Student: This site on a histidine kinase/HSP90-like ATPase domain-containing protein from Chroococcales mixes greasy helical surface with glutamates and basic residues. How can an antibody Fv cover the one without stranding the charges of the other?

The target sequence is MPSEVLNSPSFPLQFHLQVRTELAALIPVLQWFESHGCPFLPESVLWQCKVALAEGFTNTVRYAHKNLPPTTPIDLELTFSSHSLEIKIWDQGQPFDLQAKLNSPQQDPVAPLEMESDRGLLLMRSLTDTLQYIRTGEGRNCLILQKSF

The starting Fv is VH: EVQLQESGPSLVKPSQTLSLTCSVTGDDIQLFAWSWIRKFPGNKLEYMGYIFLEELKNYHPSLKSRISITRDTSKNQYYLQLNSVTTEDTATYYCARRPNEYWGQGTSVTVSS VL: DIVLTQSPATLSVTPGDSVSLSCRASQSVGNYLHWYQQKSHESPRLLIKYVPYKVSGIPSRFSGSGSGTDFTLSINSVETEDFGMYFCQQGNFSSFTFGGGTKLEIK

Predicted structure:
Amino acid sequence: MPSEVLNSPSFPLQFHLQVRTELAALIPVLQWFESHGCPFLPESVLWQCKVALAEGFTNTVRYAHKNLPPTTPIDLELTFSSHSLEIKIWDQGQPFDLQAKLNSPQQDPVAPLEMESDRGLLLMRSLTDTLQYIRTGEGRNCLILQKSF
Amino acid sequence: EVQLQESGPSLVKPSQTLSLTCSVTGDDIQLFAWSWIRKFPGNKLEYMGYIFLEELKNYHPSLKSRISITRDTSKNQYYLQLNSVTTEDTATYYCARRPNEYWGQGTSVTVSS
Amino acid sequence: DIVLTQSPATLSVTPGDSVSLSCRASQSVGNYLHWYQQKSHESPRLLIKYVPYKVSGIPSRFSGSGSGTDFTLSINSVETEDFGMYFCQQGNFSSFTFGGGTKLEIK
């Protein structure tokens, strides 16, 4: 057998965290992510996914849940396989067309540097292999980030 | 090949503001969290705080009223500002990439009349 | 405010000895505990992040264990380059604190 065997028992490994709708919860979310990702992910992938997770979570708190109580739960899911990671962020906000927002031409070439929400979406797209936003039939949306490694 | 280098004054008078710069090469400062940590005489370490993305900052509670950590992505630099210093702020100051795998060499700052 | 208490303050050993360094938290920190080494005239070096996970490139003789309030850094067969200061650090939601350190020195 090769001397570099994967250091996990069986894939996929799945983890779930639920937090409140508050920006302060991003710190424990990132610590939770790093503690589970540290043994499996190359360091560059770990950091790229942390940035993407941070931007996705921040968008949920500030925009998707803008008019919802802070007690509204945000559910996060991690799925590790031997060669990829999937992050899901569930929100209870109104749906928006993520693909339309990502494909919109810049209205002011300087404005993207000053518009923090647009910068976050562009970072998520540039740092992941797939980025999807799915409306479910139960009044929830799911942001899905996937990174192969 | 990630390198961090602290720069700033080595002597600051009490009640003034200490301002330090960390210059980063080998990484894009936007992609990581960046810390300031100090070591007092007697080998005590204090985690002063970090910045991750412009809006995500966390400071040690004892410093919260007088500390500011900021960044400039166009210069690939981040900064420490510590207001109203006293002799108790005499320390070696380090910048580091969180989770603190890469550190600068440290810069010694003395607060004295 | 979470206080980390490291013991012993100083540990004198001969190269080849195996040692354990203790870090105790005043309240539970889960597994959000980290270990650092600082040799004389050097910057600190991260050994273990989110106990028990070893940072890439750290020798196999180092290991971290524990959870909640009681944590241990173990060094099997101490080598001469291992002498120096060892710090634990907790990172939970409200604070980030270091322990007071353990000095590992040659007997």

Tutor: We can examine that change by change, though every structure and outcome here is computed, not measured. Numbering runs sequentially along each chain, not by an antibody scheme. Binder residues carry VH or VL; the rest are the target's.

Student: Is F to L at VH position 32 deleterious to binding?

Tutor: No, it is predicted to be about neutral. In CDR-H1, leucine keeps phenylalanine's contact with W47 and adds V51. The pose shifts, trading other contacts in a way that may even out. The starting design remains the current lead.

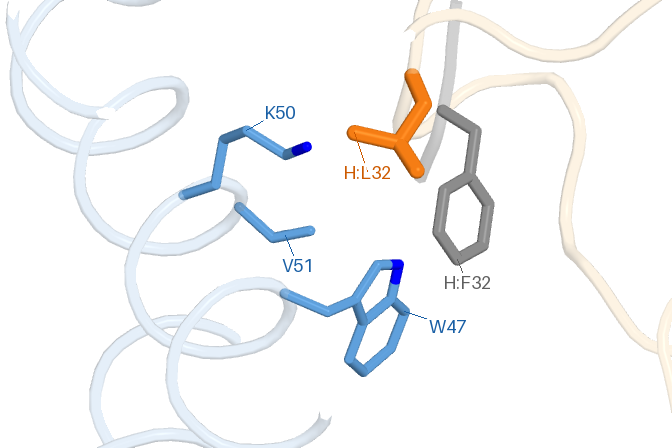
F to L at VH 32 near W47, K50 and V51, with the old binder laid onto the new pose; old side chains are gray, new ones orange and target residues blue. Here and below, any dashes link polar atoms that lie close in one sampled model; the text counts only contacts that most of the models share.

Student: With R to Y at VH position 97, E to L at VH 101 and Y to V at VL 50, is the complex more or less stable?

Tutor: Far less stable in the model, with no reliable pose. VH R97 pairs with E43 and VL Y50 hydrogen-bonds to E34. Losing both may outweigh removing the repulsion between VH E101 and E43, but no single change can be blamed.

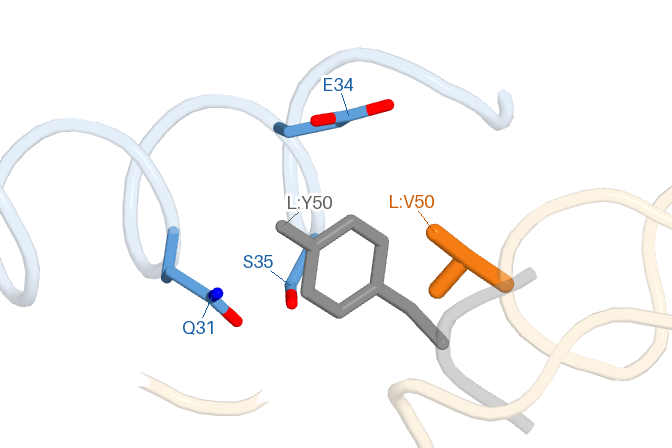
Y to V at VL 50, near Q31, E34 and S35.

Student: After Y to M at VH position 50, P to D at VH 99 and E to K at VH 101, how well does it bind?

Tutor: Far less well, the prediction says, again without a trustworthy pose. In the current lead, VH Y50 grazes I27 and VH P99 grazes W47. Lysine might suit nearby E43, but an aspartate beside W47 or a more flexible CDR-H3 could cost more.

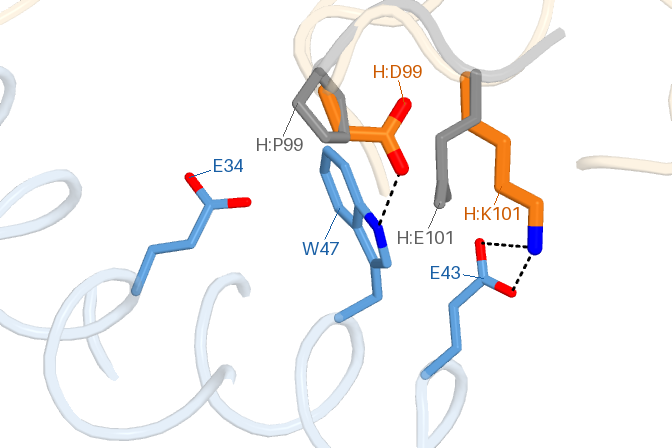
P to D at VH 99 and E to K at VH 101, near E34, E43 and W47.

Student: Are F to Y at VH position 32 and Y to Q at VL 53 deleterious together?

Tutor: No, they are predicted to be advantageous, and this variant becomes the current lead. VH Y32 keeps a ring against W47, while VL Q53 gives up tyrosine's contact with P39. CDR-H2 gains packing on K50 and V51, though VH E55 loses its salt bridge to R62. The credit cannot be divided.

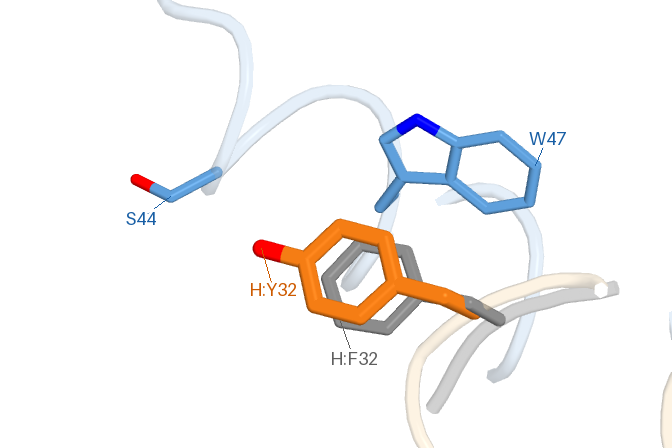
F to Y at VH 32, near S44 and W47.

Student: Would E to N at VH position 55, R to F at VH 98 and N to Q at VL 92 make the complex more or less stable?

Tutor: Much less stable, as modelled. VH 98 still rests on W47, but VH 55 loses its packing on T58 and only brushes R62. The longer amide at VL 92 loses asparagine's hydrogen bond to Q31. Either loss might matter, as might the new ring.

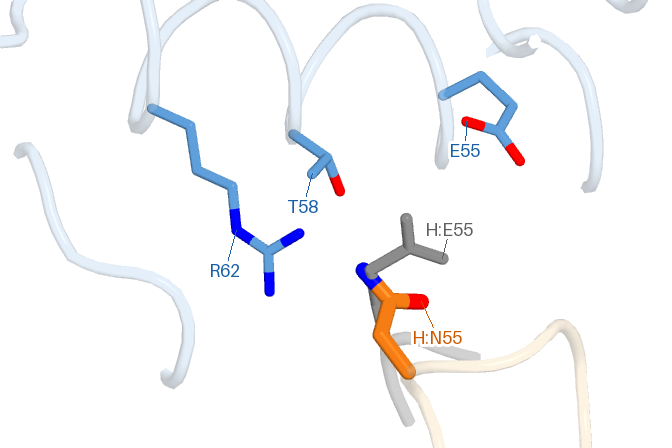
E to N at VH 55, near the target's E55, T58 and R62.

Student: After R to I at VH position 98 alone, how well does it bind?

Tutor: Better, by prediction, so this is now the current lead. Both side chains lie against W47, and isoleucine plausibly covers the indole without bringing a charge along. VL Y50 loses its hydrogen bond to E34, and VL N92 now bonds to Q31 through its backbone.

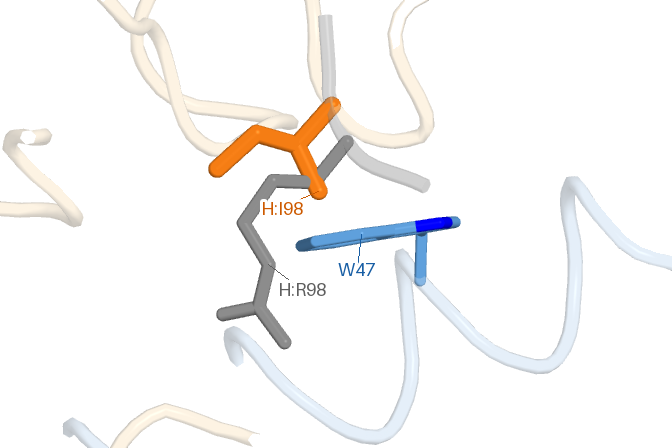
R to I at VH 98, beside W47.

Student: Is it deleterious to combine L to V at VH position 53, N to R at VL 31 and P to S at VL 52?

Tutor: No, the model finds it advantageous, and all three join the current lead. The smaller VH V53 sits on A54 instead of V51 and the target's E55. VL R31 reaches C38, where asparagine had no steady partner, while VL 52 still has none. VH P99 gains W47 and VL F93 gains I27, suggesting a snugger fit from the set as a whole.

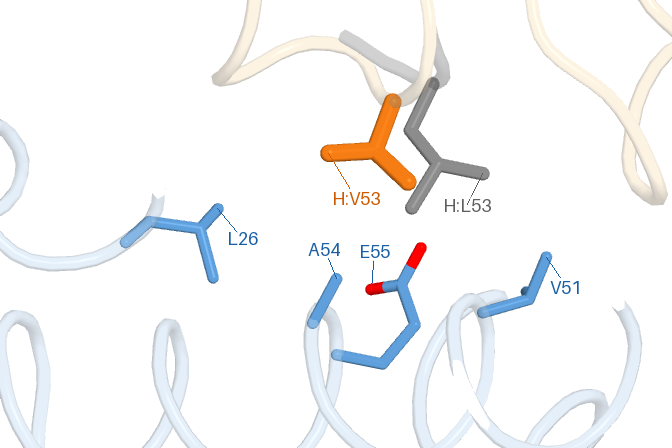
L to V at VH 53, near the target's L26, V51, A54 and E55.

Student: With Y to L at VL position 32, is the complex more or less stable?

Tutor: Far less stable in the prediction. Leucine packs on E34, which tyrosine only skims, and VH Q30 loses L123. A purely greasy group may be a poor neighbor for that carboxylate.

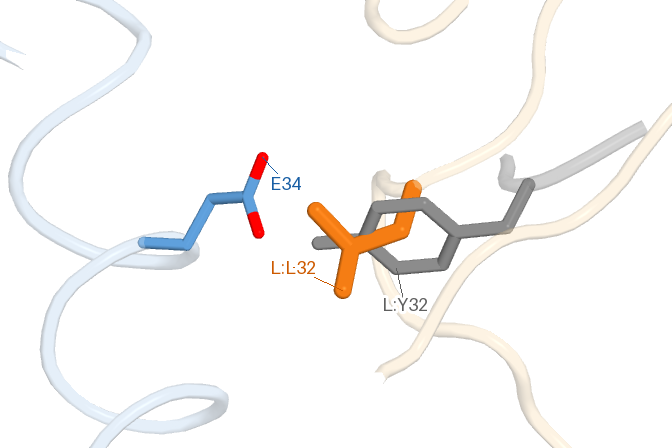
Y to L at VL 32, beside E34.

Student: After F to V at VH position 52, how well does it bind?

Tutor: Much less well, we expect, and no dependable pose emerges. This CDR-H2 ring spans L30, W47, K50 and V51. Valine is hydrophobic too, but presumably too short to bridge them.

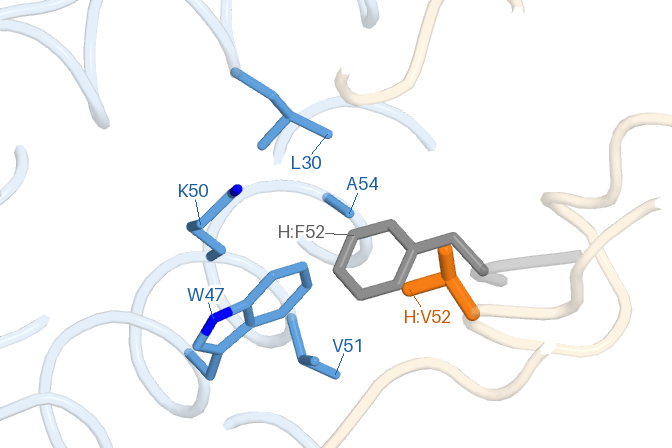
F to V at VH 52, near L30, W47, K50, V51 and A54.

Student: Is E to L at VH position 54 deleterious?

Tutor: Yes, severely so in the model. Glutamate lies against E116 despite their like charges. Leucine turns to A54, T58 and the target's E55, while VH V53 loses A54 and VH Q30 loses L123. It may be crowding its neighbor out.

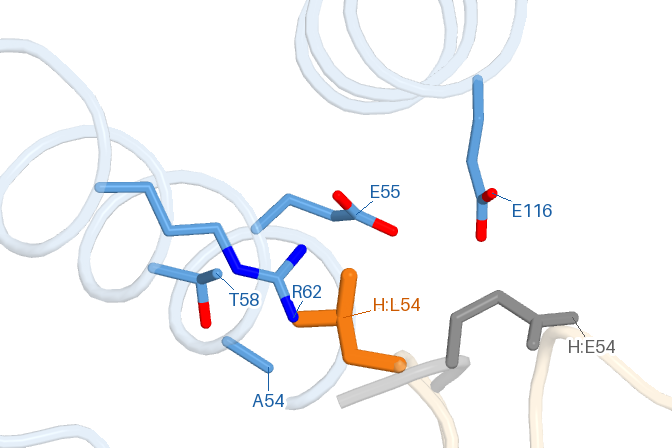
E to L at VH 54, near the target's A54, E55, T58, R62 and E116.

Student: Would G to A at VL position 91 make the complex more or less stable?

Tutor: Far less stable, as computed. Neither residue holds a target contact, so the contacts don't explain it. CDR-L3 may need glycine's small size or backbone freedom.

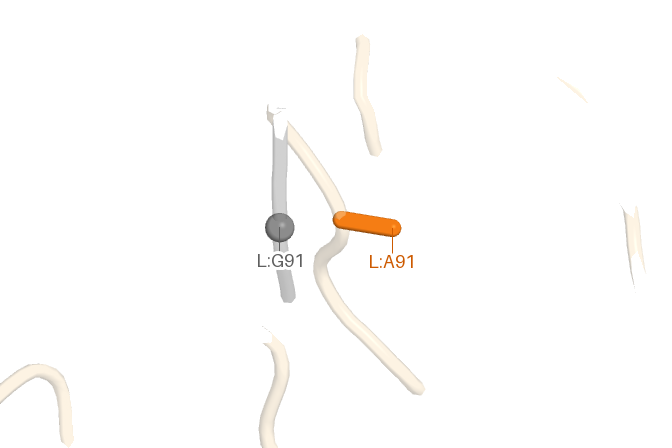
G to A at VL 91, with no target residue close enough to draw.

Student: After N to G at VL position 92, how well does it bind?

Tutor: Far less well, by prediction. The backbone hydrogen bond to Q31 disappears. Glycine has the same backbone atoms, so asparagine may help hold them in position.

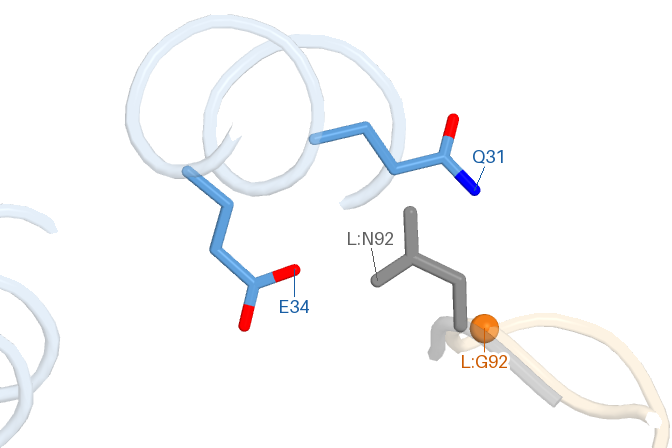
N to G at VL 92, near Q31 and E34.

Student: Is it deleterious to combine E to L at VH position 54, Y to L at VL 32 and N to G at VL 92?

Tutor: Yes, it is predicted to be deleterious, though less than any of them alone. The pose shifts: VL L32 covers Q31 and E34, VL G92 merely brushes Q31, and VH L54 again takes A54 from VH V53. That neighbor finds V51 instead, which may soften the loss.

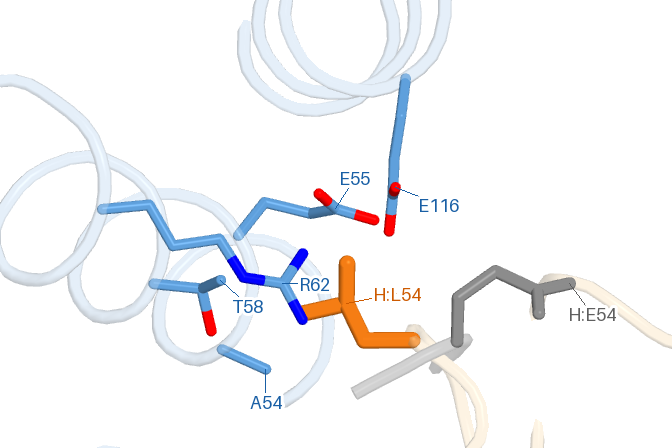
E to L at VH 54 in the combined variant, near the target's A54, E55, T58, R62 and E116.

Student: With just Y to L at VL position 32 and N to G at VL 92, is the complex more or less stable?

Tutor: Less stable in the model, but again milder than either alone. VL L32 lies on E34, and the backbone bond to Q31 is gone. A salt bridge from VH R97 to E43 may partly compensate. These effects do not simply add.

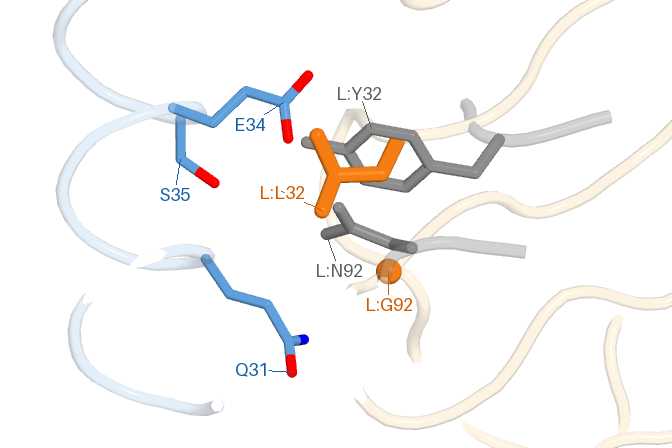
Y to L at VL 32 and N to G at VL 92, near Q31, E34 and S35.

Student: After F to H at VL position 93, how well does it bind?

Tutor: The prediction is far weaker binding. Phenylalanine packs on I27, L30, W47 and K50. Histidine keeps only L30 and hydrogen-bonds to K50, apparently a poor exchange for broad nonpolar coverage.

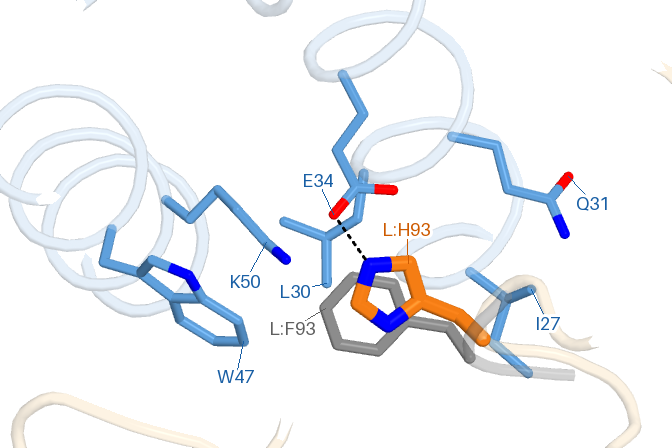
F to H at VL 93, near I27, L30, Q31, E34, W47 and K50.

Student: Are Q to I at VH position 30, N to L at VL 92 and F to L at VL 93 deleterious together?

Tutor: Yes, strongly, as modelled. VH I30 keeps L123, but VL L92 loses the bond to Q31 and VL L93 has no steady contact. Hydrophobicity alone seems insufficient at VL 93, although this variant doesn't isolate it.

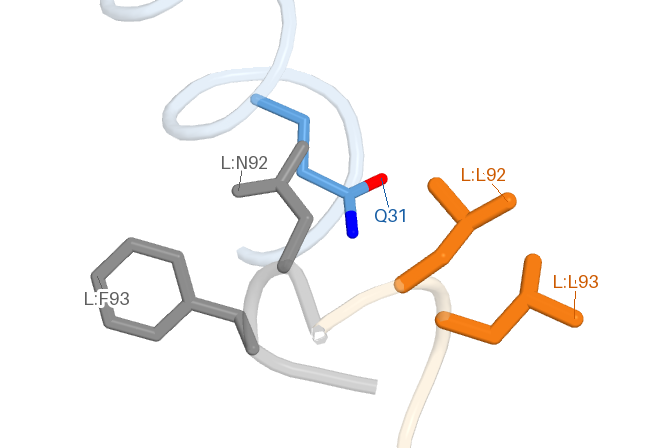
F to L at VL 93 and N to L at VL 92 near Q31, with the old binder laid onto the new pose.

Student: Which design is best overall?

Tutor: The current lead, carrying VH Y32, V53 and I98 with VL R31, S52 and Q53. It is predicted to bind far better than the start, with a confidently modelled interface.

Its sequence is VH: EVQLQESGPSLVKPSQTLSLTCSVTGDDIQLYAWSWIRKFPGNKLEYMGYIFVEELKNYHPSLKSRISITRDTSKNQYYLQLNSVTTEDTATYYCARIPNEYWGQGTSVTVSS VL: DIVLTQSPATLSVTPGDSVSLSCRASQSVGRYLHWYQQKSHESPRLLIKYVSQKVSGIPSRFSGSGSGTDFTLSINSVETEDFGMYFCQQGNFSSFTFGGGTKLEIK

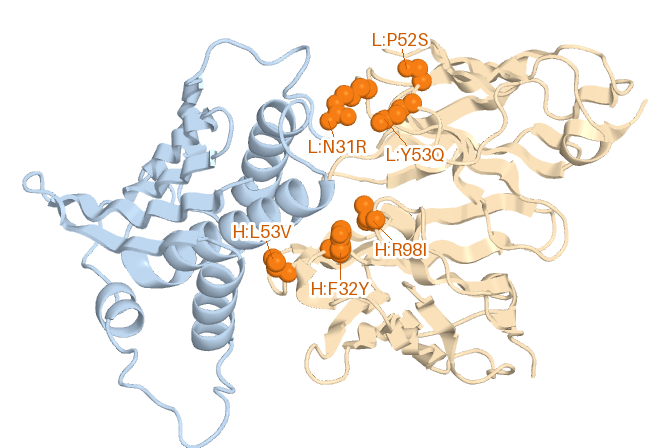
The final complex, with the target pale blue, the binder pale orange and side chains that differ from the start as orange spheres.

Student: So what does this target want from a binder?

Tutor: The predictions favor a nonpolar core around W47 and L30, with phenylalanines at VH 52 and VL 93, and isoleucine over arginine at VH 98. VH Y32, A33 and P99 also cover W47, while VH L31 meets L127 and VH L56 meets L26 and I27.

At the rim they favor keeping polar residues: VH E54, VL Y32, VL N92 bonded to Q31, and VH E55, which pairs with R62 again in the final design. They also favor glycine at VL 91. They disfavor shrinking either phenylalanine, trading broad packing for one hydrogen bond, or putting leucine at VH 54 or VL 32, even where it removes a like charge or adds a contact.